Student: The target is a DUF4258 domain-containing protein from an uncultured archaeon.

Target sequence: MKIIFTNHAKVKFKILERHGFKITEDHIKETVENPASKTHGRKDRLIMQRPFDDTHMLRVICEVESNDNVKVIMFYPARRDRYEN

Starting nanobody, numbered sequentially along the chain: EVQLVESGGGLVQPGGSLRLSCAASGRTESILMMGWFRQAPGQEREFVALIFLNLGITDYSDSAKGRFTISRDNAKNTVYLQMNSLKPEDTGVYFCAAEGEYTDSWRYWGQGTQVTVSS

Backbone model:
């Protein structure tokens, strides 16, 4: 399994890091490979979530390609009180 | 879906200020980021500023830093671009854009508002 990031997604790592969210590619990989929550979203996308810190989940929206590559469409820190049940 | 409507463009002298507004309607709860882009005649559309709505985090192009400020109005689903110290090089059509949870790019766009900086 290979995780693919668009240039659009890669820019978000730096922006979020400057504002205190040190989300790395390894965090994304862990979330995709070992999610605490996995659901199906719109457009046949998968939604993977995993606790990131005390107040946030890491939420990753991805698409599995025909060659078993996983394309990261979107990721962001989400407040746990909106998504944790 | 999401509709975006810009306003606030106009003619201003160099060194002047303008404030652009972008009102979002429709399924606005799905919006994660909003931003501003601009396009001069014969040029590619270029990034100006963005804001993550749920986090309040902002980012700017090099040409906008220190002169432009993106902000939001929680009560109106409206994003603003305050443009100060305007230069002729800032002339162009300014587009509001939005990105949702399931988009791999800026999916929603307004029709644009003209900004002209000329003496």
């Amino acid at each position: 399994m290979k995780i693919i990031f668009t240039n659009h997604a890669k820019v978000k790592f730096k922006i979020l890091e400057r504002h205190g969210f040190k989300i790395t590619e390894d965090h994304i990989k862990e979330t995709v490979e070992n999610p605490a929550s996995k659901t199906h979203g719109r457009k046949d996308r998968l939604i993977m979530q995993r606790p990131f810190d005390d107040t946030h989940m890491l939420r990753v929206i991805c698409e599995v390609e025909s060659n078993d590559n996983v394309k990261v469409i979107m990721f962001y820190p989400a407040r746990r009180d909106r998504y944790e049940n | 879906e999401v509709q975006l409507v810009e306003s606030g463009g106009g003619l201003v002298q160099p060194g002047g200020s303008l404030r652009l507004s972008c009102a979002a309607s429709g399924r606005t709860e799905s919006i994660l980021m909003m931003g501003w882009f601009r396009q001069a005649p014969g040029q590619e559309r270029e990034f100006v500023a963005l804001i993550f709505l749920n986090l309040g985090i902002t980012d700017y192009s090099d040409s906008a830093k220190g002169r432009f400020t993106i902000s939001r109005d929680n009560a109106k689903n409206t994003v603003y671009l305050q443009m100060n110290s305007l230069k002729p090089e800032d002339t162009g059509v300014y587009f509001c854009a939005a990105e949702g949870e399931y988009t791999d790019s800026w999916r929603y766009w307004g029709q644009g508002t003209q900004v002209t900086v000329s003496s």

Tutor: Every structure and binding outcome here comes from computational prediction, and none has been measured.

Student: The first mutant is S30D/L32F/F52M/Y102W. What do the original residues touch?

Tutor: In CDR1, Ser30 has no steady partner and Leu32 rests on the target's Met74 and Tyr76. Phe52 in CDR2 meets target Lys12 and Leu16. Tyr102 in CDR3 lies against target Gly41, Arg42, Arg45, Ile47 and Ile61, with a backbone hydrogen bond to Arg45.

The mutant comes out ahead in the prediction and becomes the current lead. Asp30 forms a salt bridge with Arg42, Phe32 keeps the leucine's partners, and Met52 settles on target Ile15 and Leu16, though the binder's Met33 leaves Lys12. Trp102 holds much the same site and backbone bond. The charge pair and larger aromatic surfaces may help, but no substitution can be credited separately.

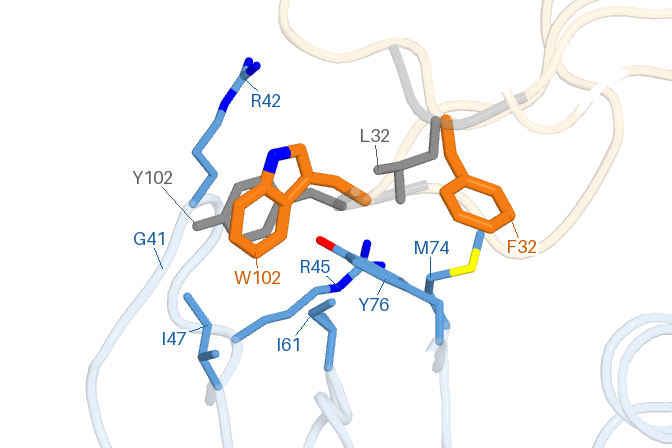
Y102W and L32F near target Arg42, Arg45, Met74 and Tyr76, with old side chains gray, new ones orange and target residues blue. Dashes in these pictures mark polar contacts in a single prediction; the text follows the consensus of the predictions, so the two can differ.

Student: What about L55Y/D104W?

Tutor: The binder's Leu55 sits on target Pro77, and Asp104 pairs with target Lys71. This mutant is predicted to be very harmful, and it has no reliable placement on the target. Losing the salt bridge while adding bulk at both sites is a plausible cause.

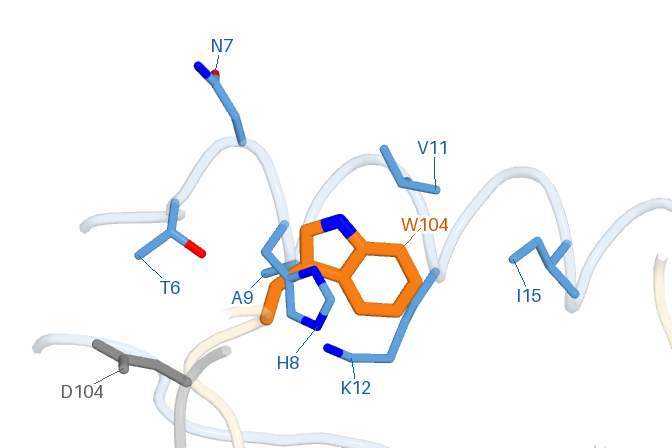
D104W laid onto the lead's pose, near target Thr6, His8 and Lys12.

Student: How does E101P fare?

Tutor: Glu101 in CDR3 makes a salt bridge to target Arg59, leans on Ile61 and Tyr76, and hydrogen-bonds to that tyrosine. Proline comes out behind in the prediction, with the binding arrangement uncertain. Its short ring probably cannot reach those partners and may force the loop into an awkward shape.

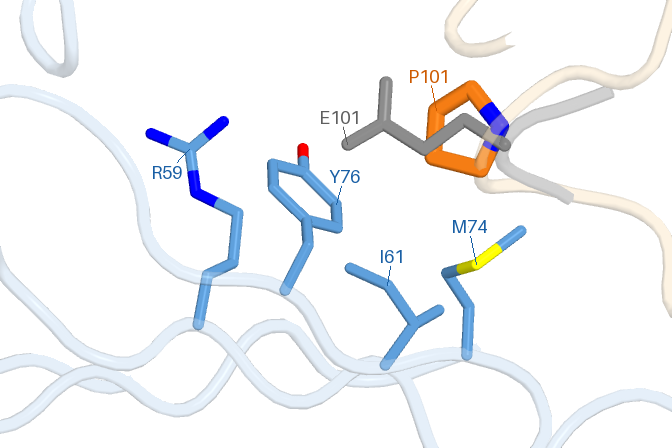
E101P beside target Arg59, Ile61 and Tyr76.

Student: Next is L50D/D59N, in CDR2.

Tutor: Leu50 grazes the target's Ile15, while Asp59 rests on Ile15 and forms a salt bridge with target Arg18. The pair is predicted to be harmful, and no dependable complex emerges. Asparagine gives up the charge that complements Arg18, and aspartate puts a charge beside a hydrophobic residue. Either could be responsible.

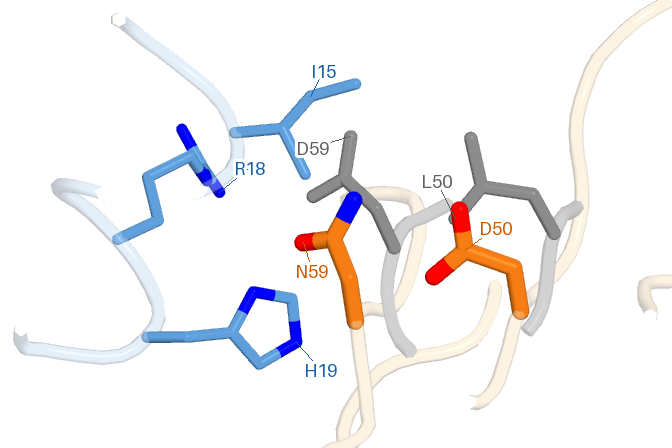
D59N and L50D near target Ile15, Arg18 and His19.

Student: What happens with T103F?

Tutor: The binder's Thr103 only brushes target Arg45, Ile73 and Met74. Phenylalanine falls behind the current lead in the prediction, without a trustworthy pose. The ring may be too large here, since a light contact need not mean there is room to fill.

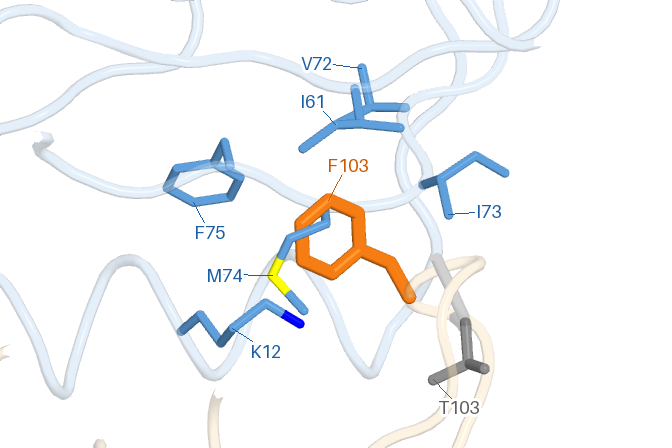
T103F superposed on the lead's pose, near target Ile73, Met74 and Phe75.

Student: And R27S/D30L/E101R/D104S?

Tutor: The binder's Arg27 lies against target Arg42 despite their like charges. Asp30, Glu101 and Asp104 form salt bridges with target Arg42, Arg59 and Lys71, respectively. The combination is predicted to be harmful.

Ser27 has no steady contact, Leu30 rests on Arg42, Arg101 hydrogen-bonds to target Tyr76, and Ser104 skims target Thr6, His8 and Ile73. The salt bridges are gone and a positive charge now sits near Arg59, which probably suits this basic surface poorly.

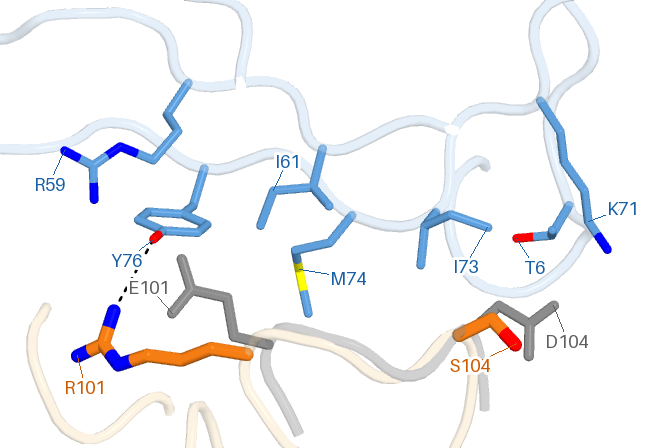
E101R and D104S among target Arg59, Lys71 and Tyr76.

Student: What does I57N/W102Q do?

Tutor: Ile57 in CDR2 nestles against target His19 and Phe21, and Trp102 covers the patch formed by target Gly41, Arg42, Ile47 and Ile61. The mutant comes out far behind in the prediction and cannot be placed with confidence. Both substitutions trade hydrophobic surface for a polar amide, likely weakening separate parts of the interface at once.

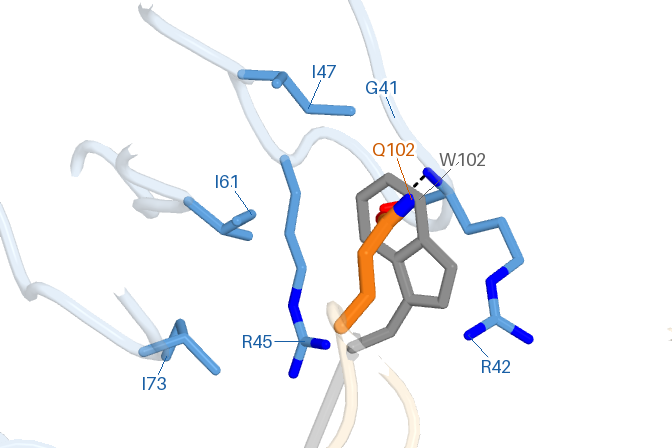
W102Q beside target Gly41, Arg42, Ile47 and Ile61.

Student: How about R27W by itself?

Tutor: The binder's Arg27 is the residue pressed against the similarly charged Arg42 of the target. Replacing it is predicted to be harmless, with no real gain, so the lead stays. Trp27 finds no steady partner, and the bridge from binder Asp30 to Arg42 disappears. Relief from repulsion may offset that loss.

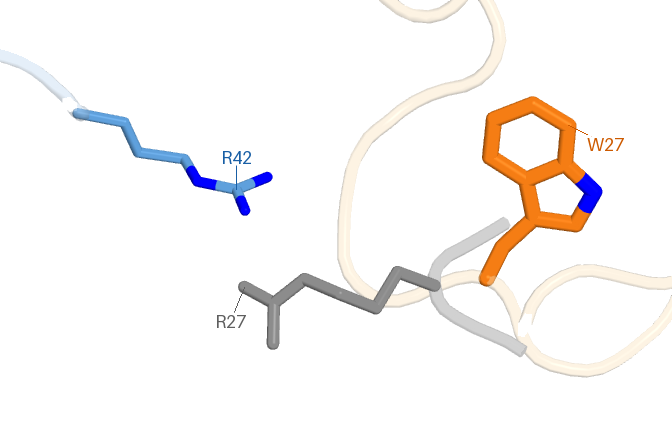
R27W near target Arg42.

Student: Now take M52L/E99L/W102Y/S105D.

Tutor: The binder's Met52 touches target Ile15 and Leu16. Glu99 hydrogen-bonds to target His8, pairs with Lys12 and contacts Met74. Trp102 occupies the patch around target Ile47, and Ser105 grazes His8. Together the substitutions are predicted to be strongly harmful, leaving no credible pose. Leucine at 99 cannot make the glutamate's polar interactions, which is one possible reason among several.

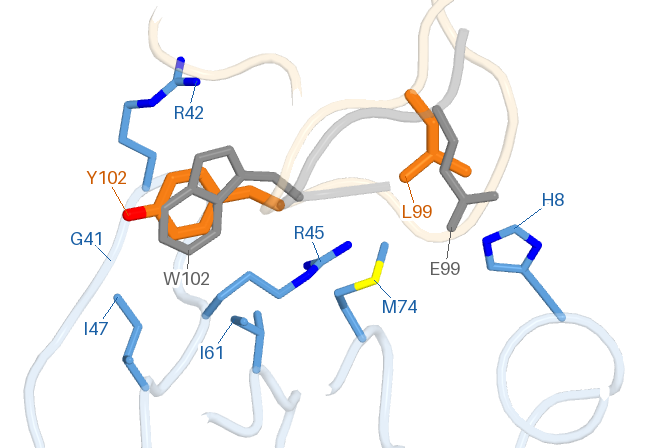
W102Y and E99L near target His8, Arg45, Ile47 and Met74.

Student: What if R27S is made alone?

Tutor: It again removes the binder arginine next to target Arg42, and it comes out level in the prediction, so it is not kept. Ser27 makes no lasting contact, while binder Trp102 gains packing against target Arg45. Position 27 seems tolerant, which suggests that R27S/D30L/E101R/D104S suffers from its other substitutions.

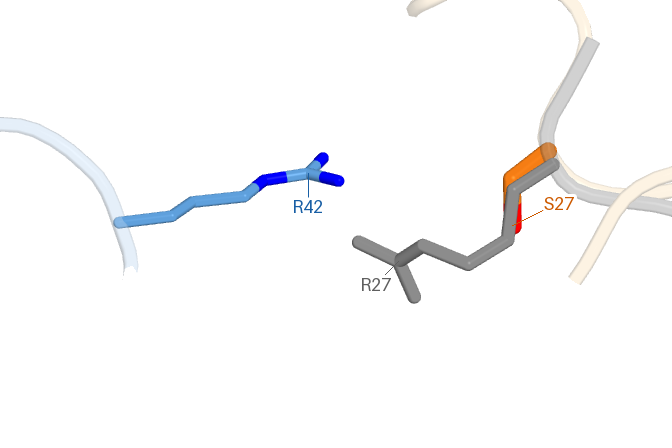
R27S near target Arg42.

Student: Where does R27F/F32W/T103G/D104N land?

Tutor: Besides Arg27, it replaces Phe32, which lies on target Met74 and Tyr76, Thr103, which brushes Ile73 and Met74, and Asp104, the partner of target Lys71. It lands behind in the prediction.

Phe27 has no stable partner, Trp32 adds target Lys12, and Gly103 and Asn104 touch only lightly. The bridges to Lys71 and Arg42 vanish, and binder Glu101 and Trp102 both leave target Ile61. Those losses likely outweigh the added contact.

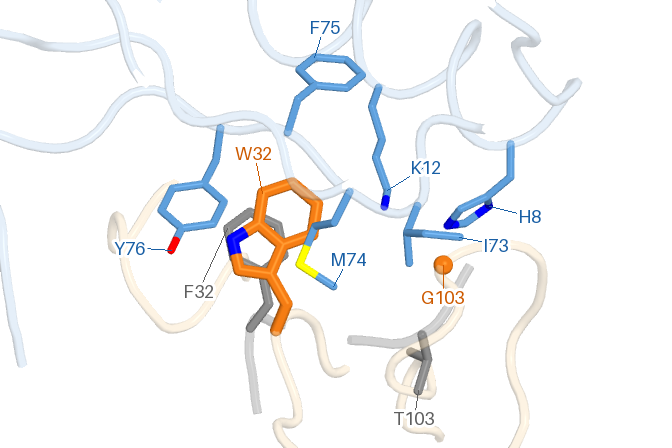
F32W and T103G near target Lys12, Ile73, Met74 and Tyr76.

Student: And the conservative substitution L50V?

Tutor: The binder's Leu50 makes only glancing contact with target Ile15. Valine is predicted to be harmful, and the pose becomes uncertain. So faint a contact does not explain this. The leucine may support neighboring binder residues, which would also fit the L50D/D59N result.

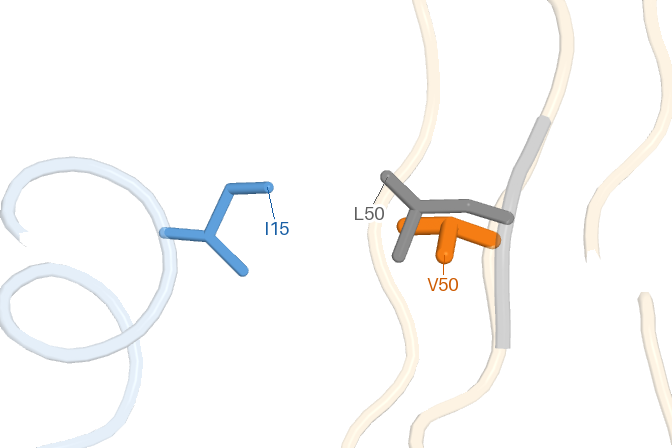
L50V beside target Ile15.

Student: What about D104E?

Tutor: The binder's Asp104 forms the salt bridge with target Lys71. Lengthening it is predicted to be harmless but no improvement, so aspartate stays. Glu104 preserves the bridge and rests on target Ile73, while binder Ser105 settles against target His8. Charge appears to matter more than length here.

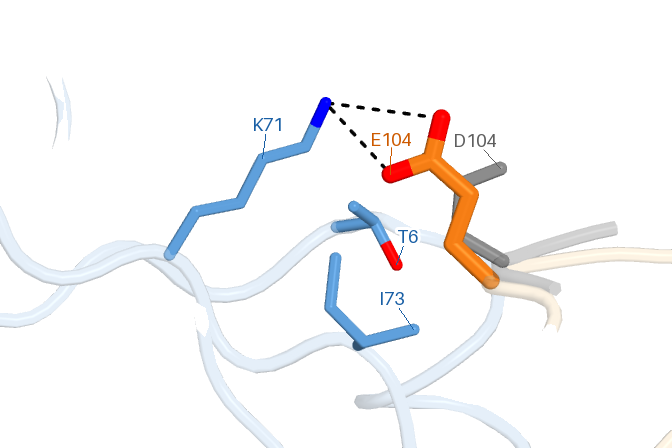
D104E with target Thr6, Lys71 and Ile73.

Student: How does E101Y compare with the current lead?

Tutor: The binder's Glu101 has its bridge to target Arg59, its packing on Ile61 and Tyr76, and its hydrogen bond to Tyr76. Tyrosine is predicted to be helpful, and this mutant takes over as the lead.

Tyr101 lies against Tyr76 without those polar bonds, and binder Trp102 gains contact with target Arg45. Aromatic packing, which neither proline nor arginine supplies, may be worth more here than a salt bridge, whose formation costs both partners some bound water.

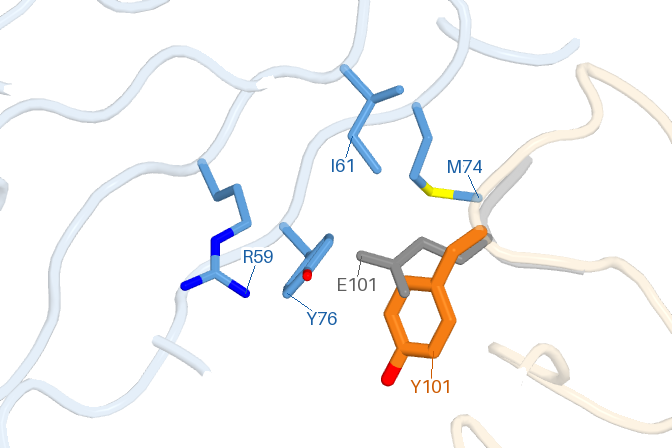
E101Y beside target Arg59, Ile61 and Tyr76.

Student: What comes of F32M/E99M?

Tutor: The binder's Phe32 covers target Met74 and Tyr76, while Glu99 bonds to target His8 and Lys12 and touches Met74. The mutant comes out a long way behind in the prediction.

Each methionine contacts only Met74, and binder Trp106 loses His8. New contacts from binder Met52 to target Lys12 and from Asp104 to target Thr6 do not compensate. The missing ring, the missing polar group or both may be to blame.

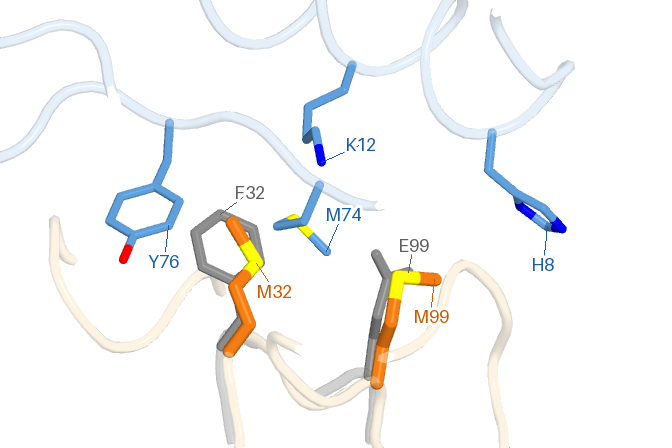
E99M and F32M near target His8, Lys12, Met74 and Tyr76.

Student: And E99N on its own?

Tutor: It replaces that same glutamate, the partner of target His8, Lys12 and Met74. Asparagine comes out ahead in the prediction, giving a new lead. Asn99 retains just the hydrogen bond to His8, and binder Met52 now reaches Lys12.

The salt bridge is therefore dispensable in the model. The hydrogen bond may be what counts, since leucine and methionine cannot make it, although both appear only alongside other substitutions.

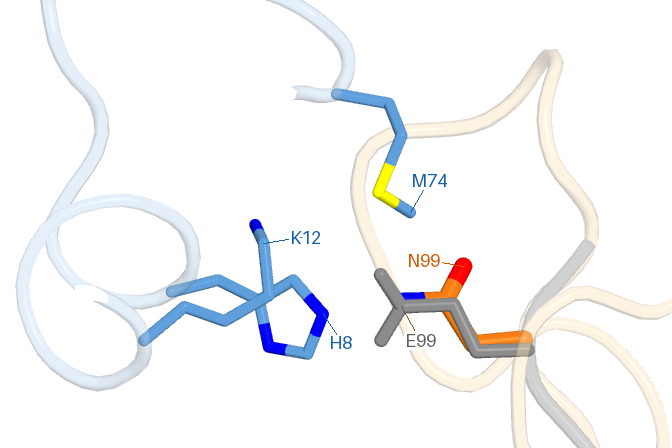
E99N with target His8, Lys12 and Met74.

Student: What does T103S/S105T do in CDR3?

Tutor: Thr103 skims target Ile73 and Met74, and Ser105 skims His8. The swap is predicted to be harmless, without any advantage, and is not carried forward. Both new residues keep those light contacts, while binder Trp102 loses a contact with target Lys43. Either small hydroxyl side chain seems to serve.

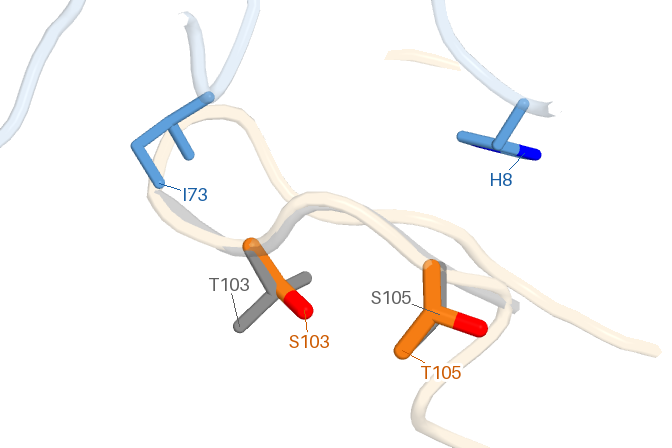
T103S and S105T near target His8 and Ile73.

Student: And T103S/R107D?

Tutor: Thr103 has the same light contacts, and the binder's Arg107 has no steady partner on the target. This pair is predicted to be helpful and becomes the current lead.

Ser103 behaves like the threonine, Asp107 makes no lasting contact, and binder Phe32 gains target Lys12. The substituted residues' contacts do not explain the gain. Reversing the charge at 107 may suit the basic target surface, but that substitution is never seen alone.

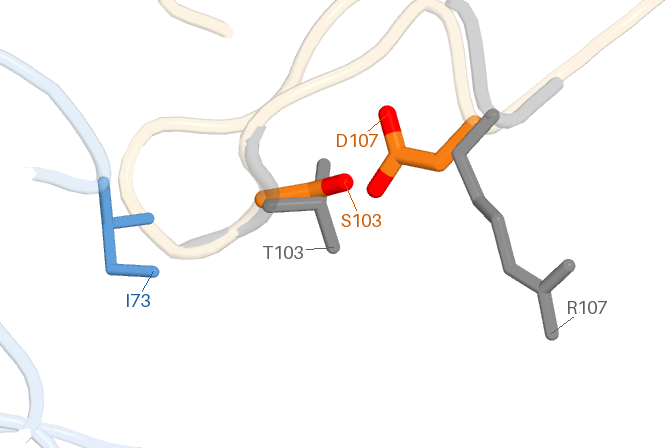
T103S and R107D, with target Ile73.

Student: How does F32Y/W102Y turn out?

Tutor: The binder's Phe32 now touches target Lys12, Met74 and Tyr76. Trp102 spreads over target Gly41, Arg42, Lys43, Arg45, Ile47 and Ile61. The tyrosines come out behind in the prediction, so the lead stands.

Tyr32 loses Lys12, Tyr102 loses Lys43 while keeping the backbone bond to Arg45, and binder Tyr101 slips off Ile61, which it touches in the lead. A smaller ring at 102 or an extra hydroxyl at 32 may loosen the fit.

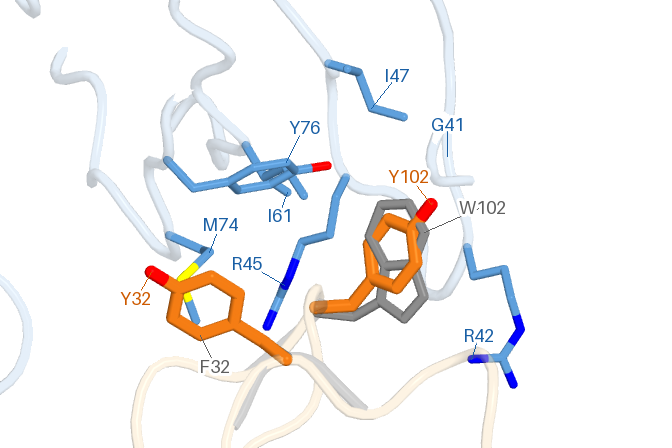
W102Y and F32Y near target Arg42, Ile47, Met74 and Tyr76.

Student: Which design is best overall?

Tutor: The one carrying S30D/L32F/F52M/E99N/E101Y/Y102W/T103S/R107D. It comes out far ahead of the starting nanobody in the prediction, with a confidently modelled interface.

Final sequence: EVQLVESGGGLVQPGGSLRLSCAASGRTEDIFMMGWFRQAPGQEREFVALIMLNLGITDYSDSAKGRFTISRDNAKNTVYLQMNSLKPEDTGVYFCAANGYWSDSWDYWGQGTQVTVSS

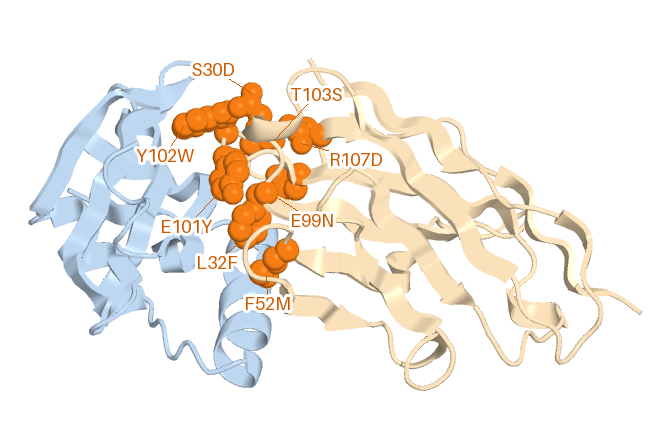
The whole final complex, with the target pale blue, the binder pale orange and side chains that differ from the start as orange spheres.

Student: So what does this target want from a binder?

Tutor: On the target's strands, the predictions favor aromatic side chains: Trp102 over Ile47, Ile61 and the Gly41 to Arg45 stretch, Tyr101 against Tyr76, and Phe32 on Met74 and Tyr76. Along the helix, they favor Asn99 hydrogen-bonding to His8, with Trp106 alongside, and hydrophobic Met52 and Ile57 covering the target from Lys12 to Phe21. Leu55 rests on target Pro77.

They also favor acidic residues at binder positions 30, 59 and 104, facing target Arg42, Arg18 and Lys71, though much of this evidence comes from combined substitutions. At 99 and 101, suitable neutral residues do better than salt bridges. Position 27 is tolerant, 103 prefers to stay small, and Leu50 is best retained.

The predictions argue against proline at 101, bulk at 103 and shortening Leu50. Less directly, they discourage hydrophobic residues at 99, polar ones at 57 and 102, and removing the negative charge at 104.